# Substitutions in a minibinder against a TNT domain-containing protein

The starting design is an 87-residue helical minibinder. Its target is a TNT domain-containing protein from Bacilli, possibly represented here by a single domain. All structures and binding effects described here are computed, not measured.

Target sequence: MVDKAGKPITVDADLKAGQIIDRYGNSFGKFTSPVEDGNILAYDTRGLPYPESSKTYHQYEVVTDINLENVQKAYNKLSPVEQGKLANDMIKHKFSLEDIANPKSGKISKVFGAGGGTQIQLGTVVDWYEKLNLLKEVK

Starting design: MNEFDYLIEEFYDYLILLGREKIPEEDAKILKKLAIEIAEIVSKGKIDKKKLIKLFEKMYKVVKKYGSENAKKLLEVIEELIKMLKQ

Computed backbone of the complex, before any changes:
């Protein structure tokens, strides 16, 4: 939902090892939703501007608690080549390791569907979370 | 993943972010319709570039009315996509 100025209300998502999130779309997007106790959010509640049939469905498990300490450790384990690629992407797309460590959660408004689902906005694309071994695809 | 696929996902991400802002209902309906048409073309594998450019141009006209940072970034991505499709 939004505050009185029309801006979306979000909180830290606090992703912990073992948690499942899902996404309709390839790994170059940032928007996911929680899968809690096997419960998958109805598509129409997700606020996505594309039809369900146009995208593939993926689920990811959080490999380790998402926090700055673990993100820094994950960054340090990348090869120098991959560290350079991530650094360049951080400049180009204006995000940081701190953003990767602090995904945001919020409720979706009615703009592109019924809304009301919980959305988790990652600090960068899923692909970098997978390369950092912070997420792994499970389905 | 090629640069086009990356830009398309970036386009959807900024459209999602713009949709979280307070947008007049009539504009939201137009944006949703255009986004669905774009997604249908992109999902087909053989892309009708002329039709896709026209849809991005229509979306550009709606989005340029907004001055938010997300709207500005969406416009930049749309410009890059149109440039790539015309090459």
């Amino acid at each position: 939902m939004v505050d009185k100025a029309g801006k979306p209300i979000t909180v830290d998502a606090d992703l912990k090892a073992g948690q499942i999130i899902d996404r309709y779309g390839n790994s170059f997007g940032k928007f996911t939703s929680p899968v809690e106790d096997g419960n998958i959010l109805a598509y129409d509640t997700r606020g996505l501007p594309y039809p369900e049939s146009s995208k593939t469905y993926h689920q990811y498990e959080v490999v380790t608690d998402i926090n700055l300490e673990n993100v820094q450790k994950a960054y340090n384990k990348l090869s120098p080549v991959e560290q350079g690629k991530l650094a360049n992407d951080m400049i180009k797309h204006k995000f940081s390791l701190e953003d990767i460590a602090n995904p945001k959660s919020g409720k979706i408004s009615k703009v592109f569907g019924a809304g009301g689902g919980t959305q988790i906005q990652l600090g960068t694309v899923v692909d970098w979370y997978e390369k950092l071994n912070l997420l792994k695809e499970v389905k | 993943m090629n640069e086009f696929d990356y830009l398309i996902e970036e386009f959807y991400d900024y459209l999602i972010l713009l949709g979280r802002e307070k947008i007049p209902e009539e504009d939201a309906k137009i944006l949703k319709k255009l986004a669905i048409e774009i997604a249908e073309i992109v999902s087909k594998g053989k892309i009708d570039k002329k039709k896709l450019i026209k849809l991005f141009e229509k979306m550009y006209k709606v989005v340029k009315k907004y001055g938010s940072e997300n709207a500005k970034k969406l416009l930049e991505v749309i410009e890059e996509l149109i440039k790539m499709l015309k090459q």

The binder's first helix supplies most of the interface. Tyr6 rests against target Phe28 and His93, Glu9 forms salt bridges with target Arg23 and Lys55, and Ile16 lies on target Phe31, Leu48 and Pro49. The second helix runs past target Phe112, Pro49 and Pro51. Residues belong to the binder unless marked as the target's.

## Trial 1: Met1 to His, Tyr12 to Phe, Ile36 to Ser, Val77 to Thr

Change methionine 1 to histidine, tyrosine 12 to phenylalanine, isoleucine 36 to serine and valine 77 to threonine, and predicted binding ends up far stronger. Phe12 keeps the packing against target Tyr50 and Lys55 without a hydroxyl. Ser36 still touches target Pro51 and adds a hydrogen bond to the target's Pro49 backbone, a plausible but unisolated contributor. His1 gives up target Phe28, and position 77 stays off the interface. All four substitutions enter the running best.

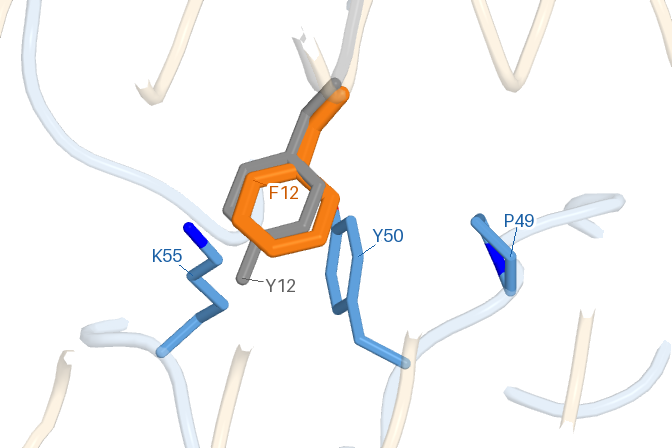
Tyrosine 12 (old side chain, gray) to phenylalanine (new, orange), with target Pro49, Tyr50 and Lys55 (blue). These views use one predicted model apiece and draw its polar contacts as dashes; a bond that most other predictions lack is treated as absent in the text.

## Trial 2: Asp13 to Val, Ile16 to Val, Glu21 to Phe

Grafting aspartate 13 to valine, isoleucine 16 to valine and glutamate 21 to phenylalanine onto the running best greatly loosens its predicted grip. Val13 cannot make aspartate's hydrogen bond to the target's Lys30 backbone, and the shorter Val16 misses target Leu48. New loop packing by Phe21 on target Gly6 and Pro8 apparently cannot compensate.

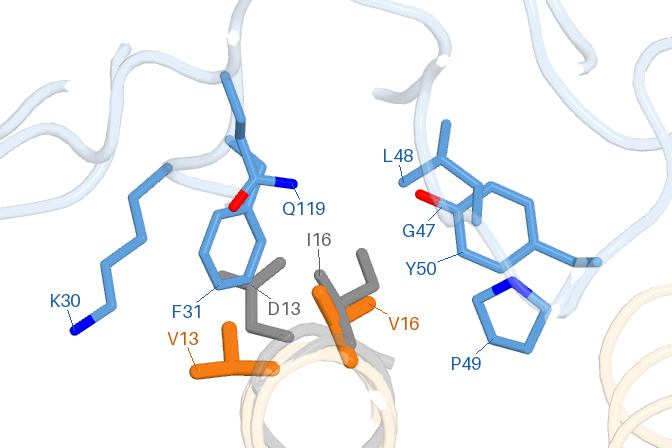
Isoleucine 16 and aspartate 13 to valine, near target Lys30, Phe31, Leu48 and Pro49.

## Trial 3: Tyr6 to Val, Asp13 to Asn, Leu17 to Ile, Lys32 to Trp

If tyrosine 6 to valine, aspartate 13 to asparagine, leucine 17 to isoleucine and lysine 32 to tryptophan are tested, the design is expected to trail the running best. Trp32 spreads over target Gly47 through Pro49, Ile17 reaches target Gln121, and the binder shifts. Positions 6, 13 and 32 all lose hydrogen bonds, which may outweigh the broader packing.

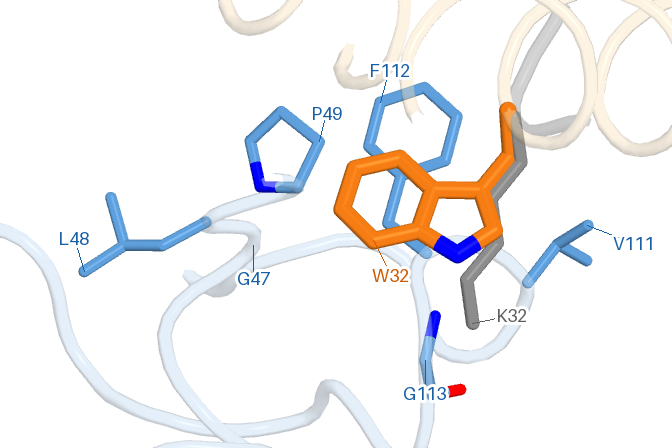
Lysine 32 to tryptophan near target Pro49 and Phe112, with the old binder laid onto the new pose.

## Trial 4: Glu9 to Asn, Gly19 to Val, Glu40 to Tyr

Changing glutamate 9 to asparagine, glycine 19 to valine and glutamate 40 to tyrosine renders the modelled binder less sticky. Neutral Asn9 hydrogen-bonds to target Arg23, Asn26 and Phe28 but forfeits the salt bridges. That loss may matter more than the packing gained by Val19 on target Val111 and Phe112, and by Tyr40 on target Pro51.

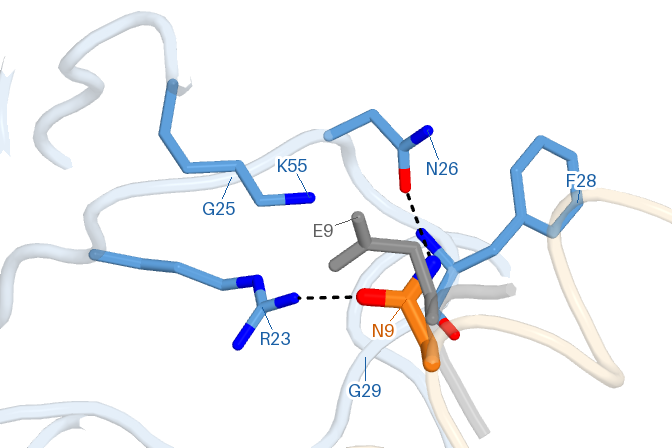
Glutamate 9 to asparagine, among target Arg23, Asn26, Phe28 and Lys55.

## Trial 5: Asp13 to Ala, Ile16 to Val, Glu21 to Ala, Ile23 to Leu

With aspartate 13 to alanine, isoleucine 16 to valine, glutamate 21 to alanine and isoleucine 23 to leucine in place, predicted binding is worse. Contacts at loop positions 21 and 23 hardly change. The likelier costs are again the bond from position 13 to target Lys30 and the reach from position 16 to target Leu48.

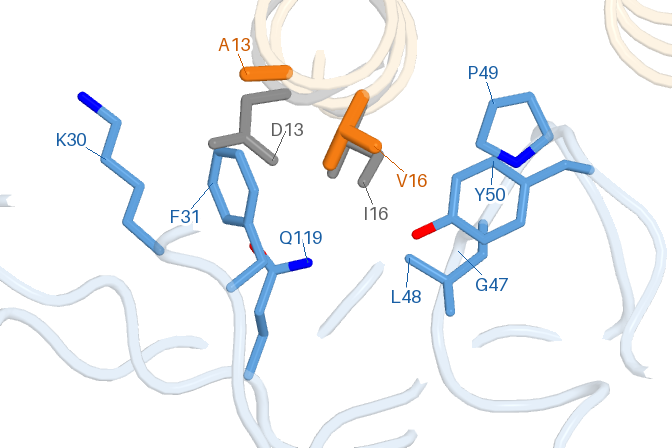
Isoleucine 16 to valine and aspartate 13 to alanine, beside target Lys30, Phe31 and Leu48.

## Trial 6: Gly19 to Ala

Change glycine 19 to alanine and the design is predicted to bind much like the running best. The added methyl, at the end of the first helix, settles against target Val111 and Phe112, which glycine only grazes. Meanwhile binder Lys22 leaves target Val2. Glycine stays.

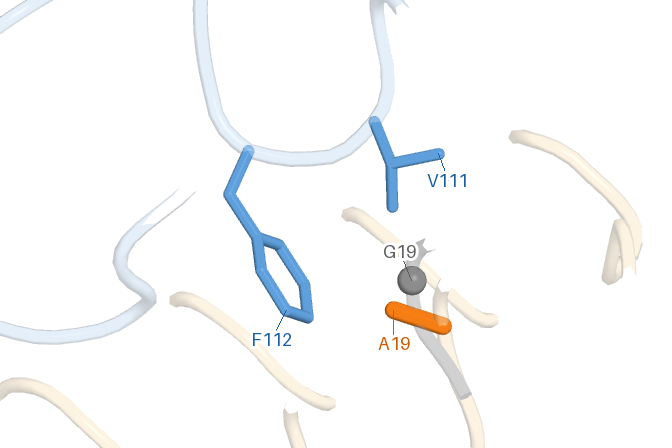
Glycine 19 to alanine, beside target Val111 and Phe112.

## Trial 7: Glu9 to Asn, Asp13 to Tyr, Glu21 to Leu

Grafting on glutamate 9 to asparagine, aspartate 13 to tyrosine and glutamate 21 to leucine loosens the computed grip. Asn9 again lacks the salt bridges, Tyr13 exchanges the bond to target Lys30 for one to target Gln121, and Leu21 remains peripheral. This basic part of the target seems to prefer acidic partners.

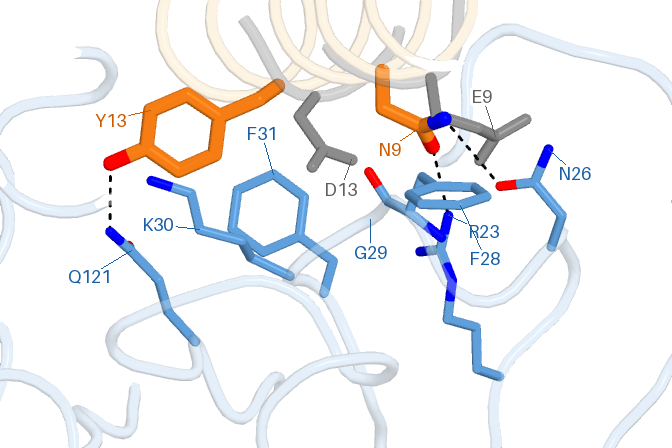
Glutamate 9 to asparagine and aspartate 13 to tyrosine, with target Arg23, Lys30, Phe31 and Gln121.

## Trial 8: Tyr6 to Phe, Ile16 to Tyr, Arg20 to Gly, Ala39 to Gly

Tested together, tyrosine 6 to phenylalanine, isoleucine 16 to tyrosine, arginine 20 to glycine and alanine 39 to glycine are expected to fall far behind the running best. Tyr16 gains a hydrogen bond to target Gln119, while Gly20 loses arginine's bond to that residue and its packing on target Pro8 and Ile108. Phe6 cannot hydrogen-bond to target His93. The flexible glycines may also destabilize their helices.

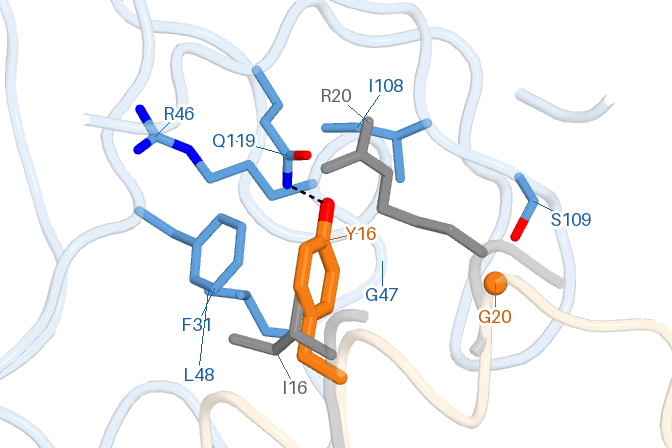
Isoleucine 16 to tyrosine and arginine 20 to glycine, with target Phe31, Ile108 and Gln119.

## Trial 9: Glu10 to Lys

Glutamate 10 to lysine renders the modelled binder stickier. Either side chain only brushes target His93 from the first helix, so direct contacts do not explain why reversing the charge helps. Lys10 joins the running best.

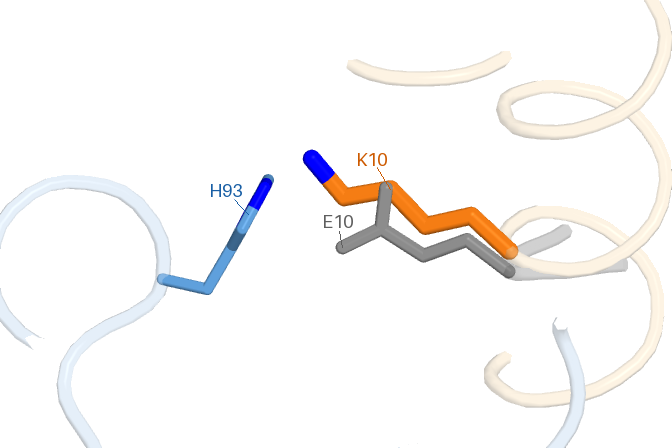
Glutamate 10 to lysine, near target His93.

## Trial 10: Tyr6 to Phe, Gly19 to Ala, Glu40 to Asn

With tyrosine 6 to phenylalanine, glycine 19 to alanine and glutamate 40 to asparagine in place, predicted binding is about the same. Phe6 loses the hydrogen bond but keeps its ring on target Phe28 and His93, suggesting that the hydroxyl is dispensable. Ala19 gains target Phe112 as binder Leu15 loses it, and Asn40 eases off target Pro51. None is carried forward.

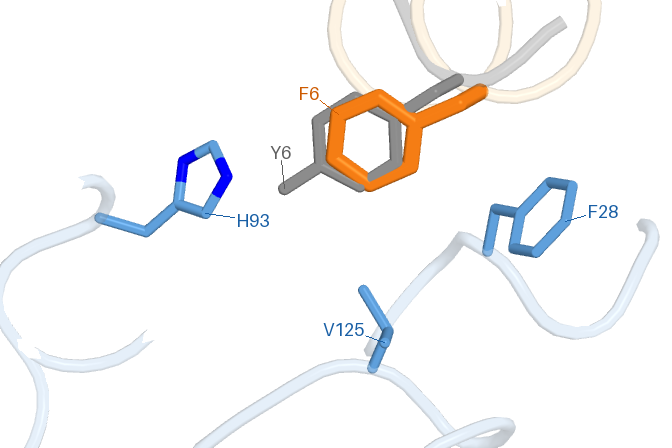
Tyrosine 6 to phenylalanine, with target Phe28, His93 and Val125.

## Trial 11: Ile30 to Glu

Change isoleucine 30 to glutamate and computed binding ends up roughly unchanged. Neither side chain at this second-helix position steadily contacts the target, which probably explains why a charge is tolerated. Isoleucine stays.

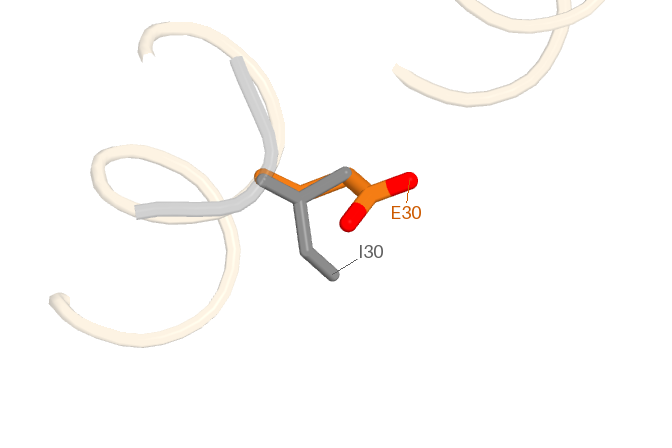
Isoleucine 30 to glutamate, with no target residue close enough to draw.

## Trial 12: Gly19 to Ala

Grafting glycine 19 to alanine onto the running best, which now carries Lys10, loosens its predicted grip. Ala19 again meets target Val111 and Phe112, but binder Leu15 loses target Phe112 and binder Ile16 loses target Leu48. The methyl may displace its neighbours, though its neutrality in trial 6 suggests that any cost depends on context.

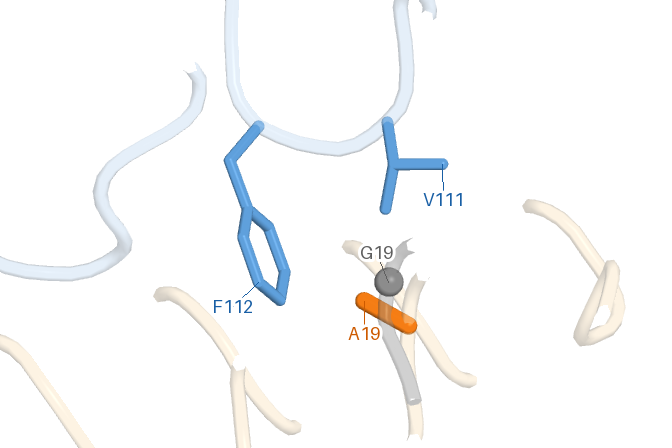
Glycine 19 to alanine, next to target Val111 and Phe112.

## Trial 13: Phe12 to Asn, Ile16 to Val, Lys22 to Ile, Lys32 to Tyr

If phenylalanine 12 to asparagine, isoleucine 16 to valine, lysine 22 to isoleucine and lysine 32 to tyrosine are tested, the design is expected to lag far behind the running best. Asn12 loses target Lys55, Val16 loses target Leu48, and Tyr32 drops the hydrogen bond to the target's Phe112 backbone. Binder Ser36 loses its bond too. Ile22 touches target Gly6, seemingly a poor exchange.

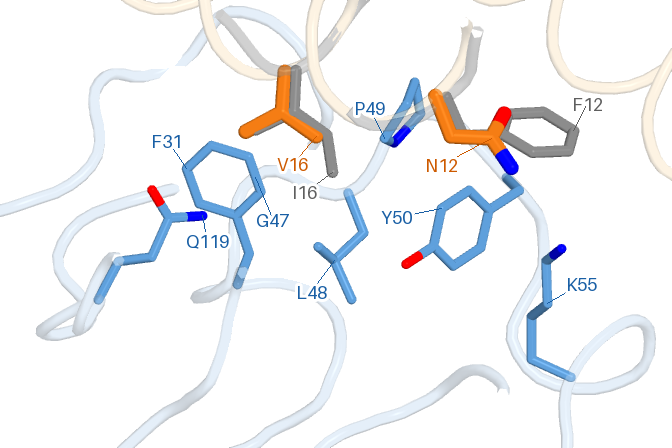
Isoleucine 16 to valine and phenylalanine 12 to asparagine, with target Phe31, Leu48, Tyr50 and Lys55.

## Trial 14: Phe12 to Asn, Gly19 to Ala, Glu21 to Asp

Changing phenylalanine 12 to asparagine, glycine 19 to alanine and glutamate 21 to aspartate renders the modelled binder less sticky. The small, polar Asn12 reaches target Tyr50 but not target Lys55, whereas the ring spans both. Position 21 has no lasting contact either way, but Ala19 may share the blame.

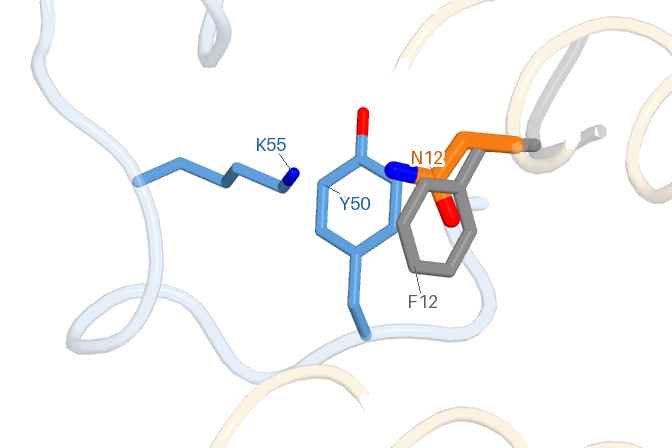
Phenylalanine 12 to asparagine, beside target Tyr50 and Lys55.

## Trial 15: Leu17 to Lys

With leucine 17 to lysine in place, the design is predicted to bind worse. Lys17 retains leucine's contact with target Phe31 but brings a positive charge near target Lys30. Repulsion is a likely cause, and lysine is also less hydrophobic.

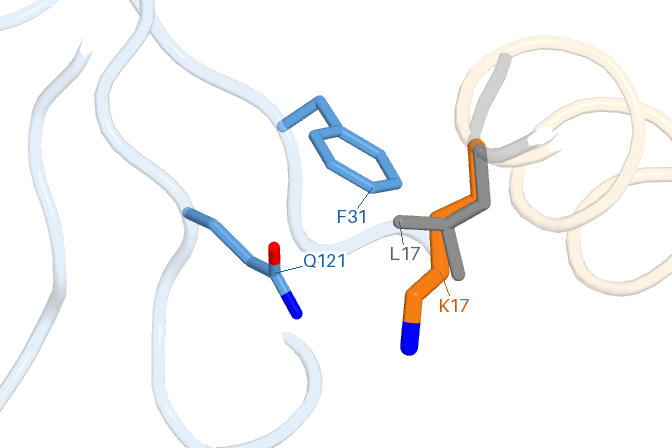
Leucine 17 to lysine, with target Phe31 and Gln121.

## Trial 16: Lys32 to Arg

Change lysine 32 to arginine and predicted binding ends up weaker. Arg32 gains a salt bridge with target Asp44 but loses the bond to the target's Phe112 backbone, while binder Ser36 loses its bond to target Pro49. These backbone bonds appear to be worth more than the new charge pair.

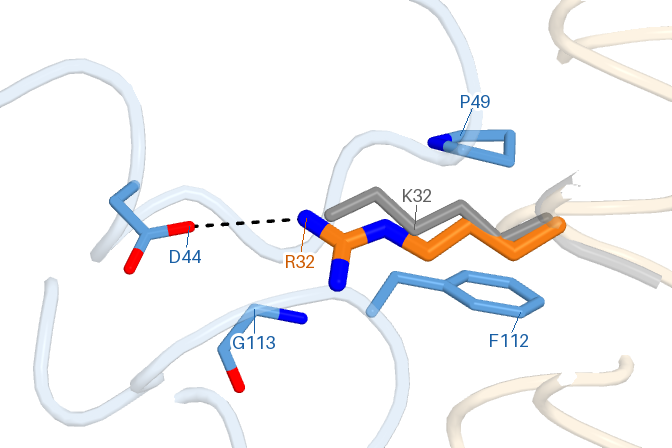
Lysine 32 to arginine, with target Asp44, Pro49 and Phe112.

## Trial 17: Tyr6 to Phe, Leu15 to Ile, Lys32 to Gln

Grafting on tyrosine 6 to phenylalanine, leucine 15 to isoleucine and lysine 32 to glutamine improves the predicted grip. Gln32 preserves the bond to the target's Phe112 backbone with a neutral amide, perhaps cheaper to shield from water than a charge. Ile15 keeps target Pro49 and Phe112, and Phe6 keeps its ring packing without the hydrogen bond. The contacts do not reveal which substitution helps, and all three enter the running best.

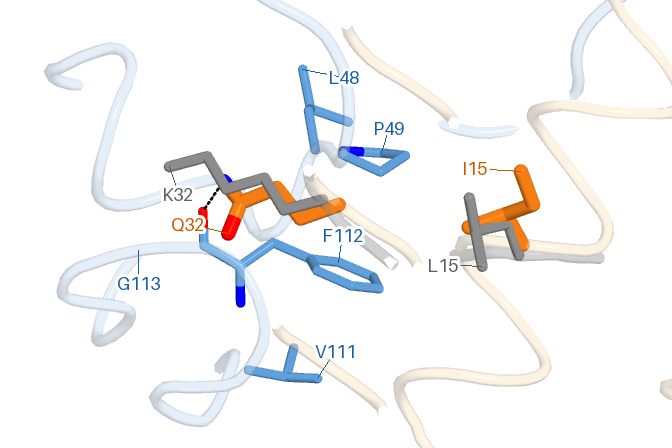
Lysine 32 to glutamine and leucine 15 to isoleucine, near target Pro49 and Phe112.

## Trial 18: Ile15 to Leu, Gln32 to Lys, Ser36 to Ile, Ser43 to Asn

Tested together, isoleucine 15 to leucine, glutamine 32 to lysine, serine 36 to isoleucine and serine 43 to asparagine are expected to come out far behind the running best. Leu15 keeps the same partners, but Lys32 slips off target Pro49, and Asn43 only skims target Ser54. Ile36 has no hydroxyl for the target's Pro49 backbone, which probably contributes to the loss.

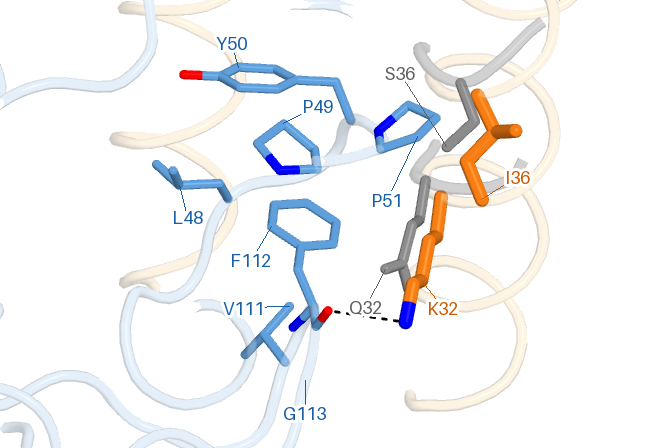
Glutamine 32 to lysine and serine 36 to isoleucine, with target Pro49, Pro51 and Phe112.

## What this target wants from a binder

The overall best is the design from trial 17, predicted to bind far better than the start. It carries His1, Phe6, Lys10, Phe12, Ile15, Gln32, Ser36 and Thr77, and its interface is modelled with confidence.

Final design: HNEFDFLIEKFFDYIILLGREKIPEEDAKILQKLASEIAEIVSKGKIDKKKLIKLFEKMYKVVKKYGSENAKKLLETIEELIKMLKQ

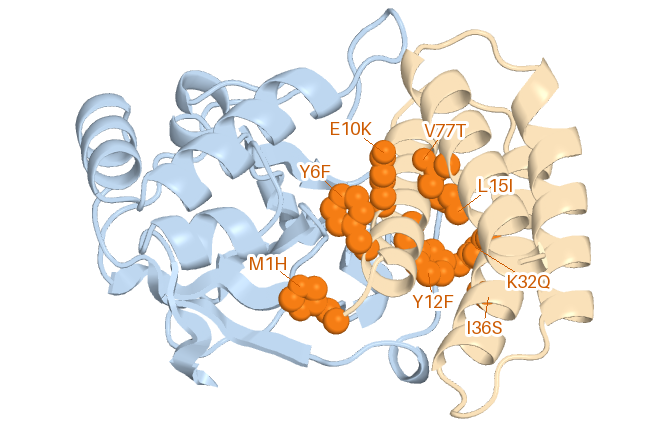
The final complex, with the target pale blue, the binder pale orange and side chains that differ from the start as orange spheres.

Along the first helix, the predictions favor acids at positions 9 and 13, the former for target Arg23 and Lys55 and the latter for the target's Lys30 backbone. They favor aromatic rings at 6 and 12, against target Phe28 and Tyr50 respectively, and branched hydrophobic side chains at 15, 16 and 17, with Ile16 long enough to reach target Leu48. Arg20 appears worth keeping, and Lys10 helps for reasons the contacts leave open.

Along the second helix, they favor neutral hydrogen-bond donors: Gln32 for the target's Phe112 backbone and Ser36 for the target's Pro49 backbone. Most of these preferences are inferred from grouped substitutions.

Single substitutions argue against lysine at 17 and arginine at 32, and show no benefit from alanine at 19. More broadly, the predictions disfavor shrinking the side chains at 12 and 16, or trading the established salt bridges and backbone hydrogen bonds for extra packing.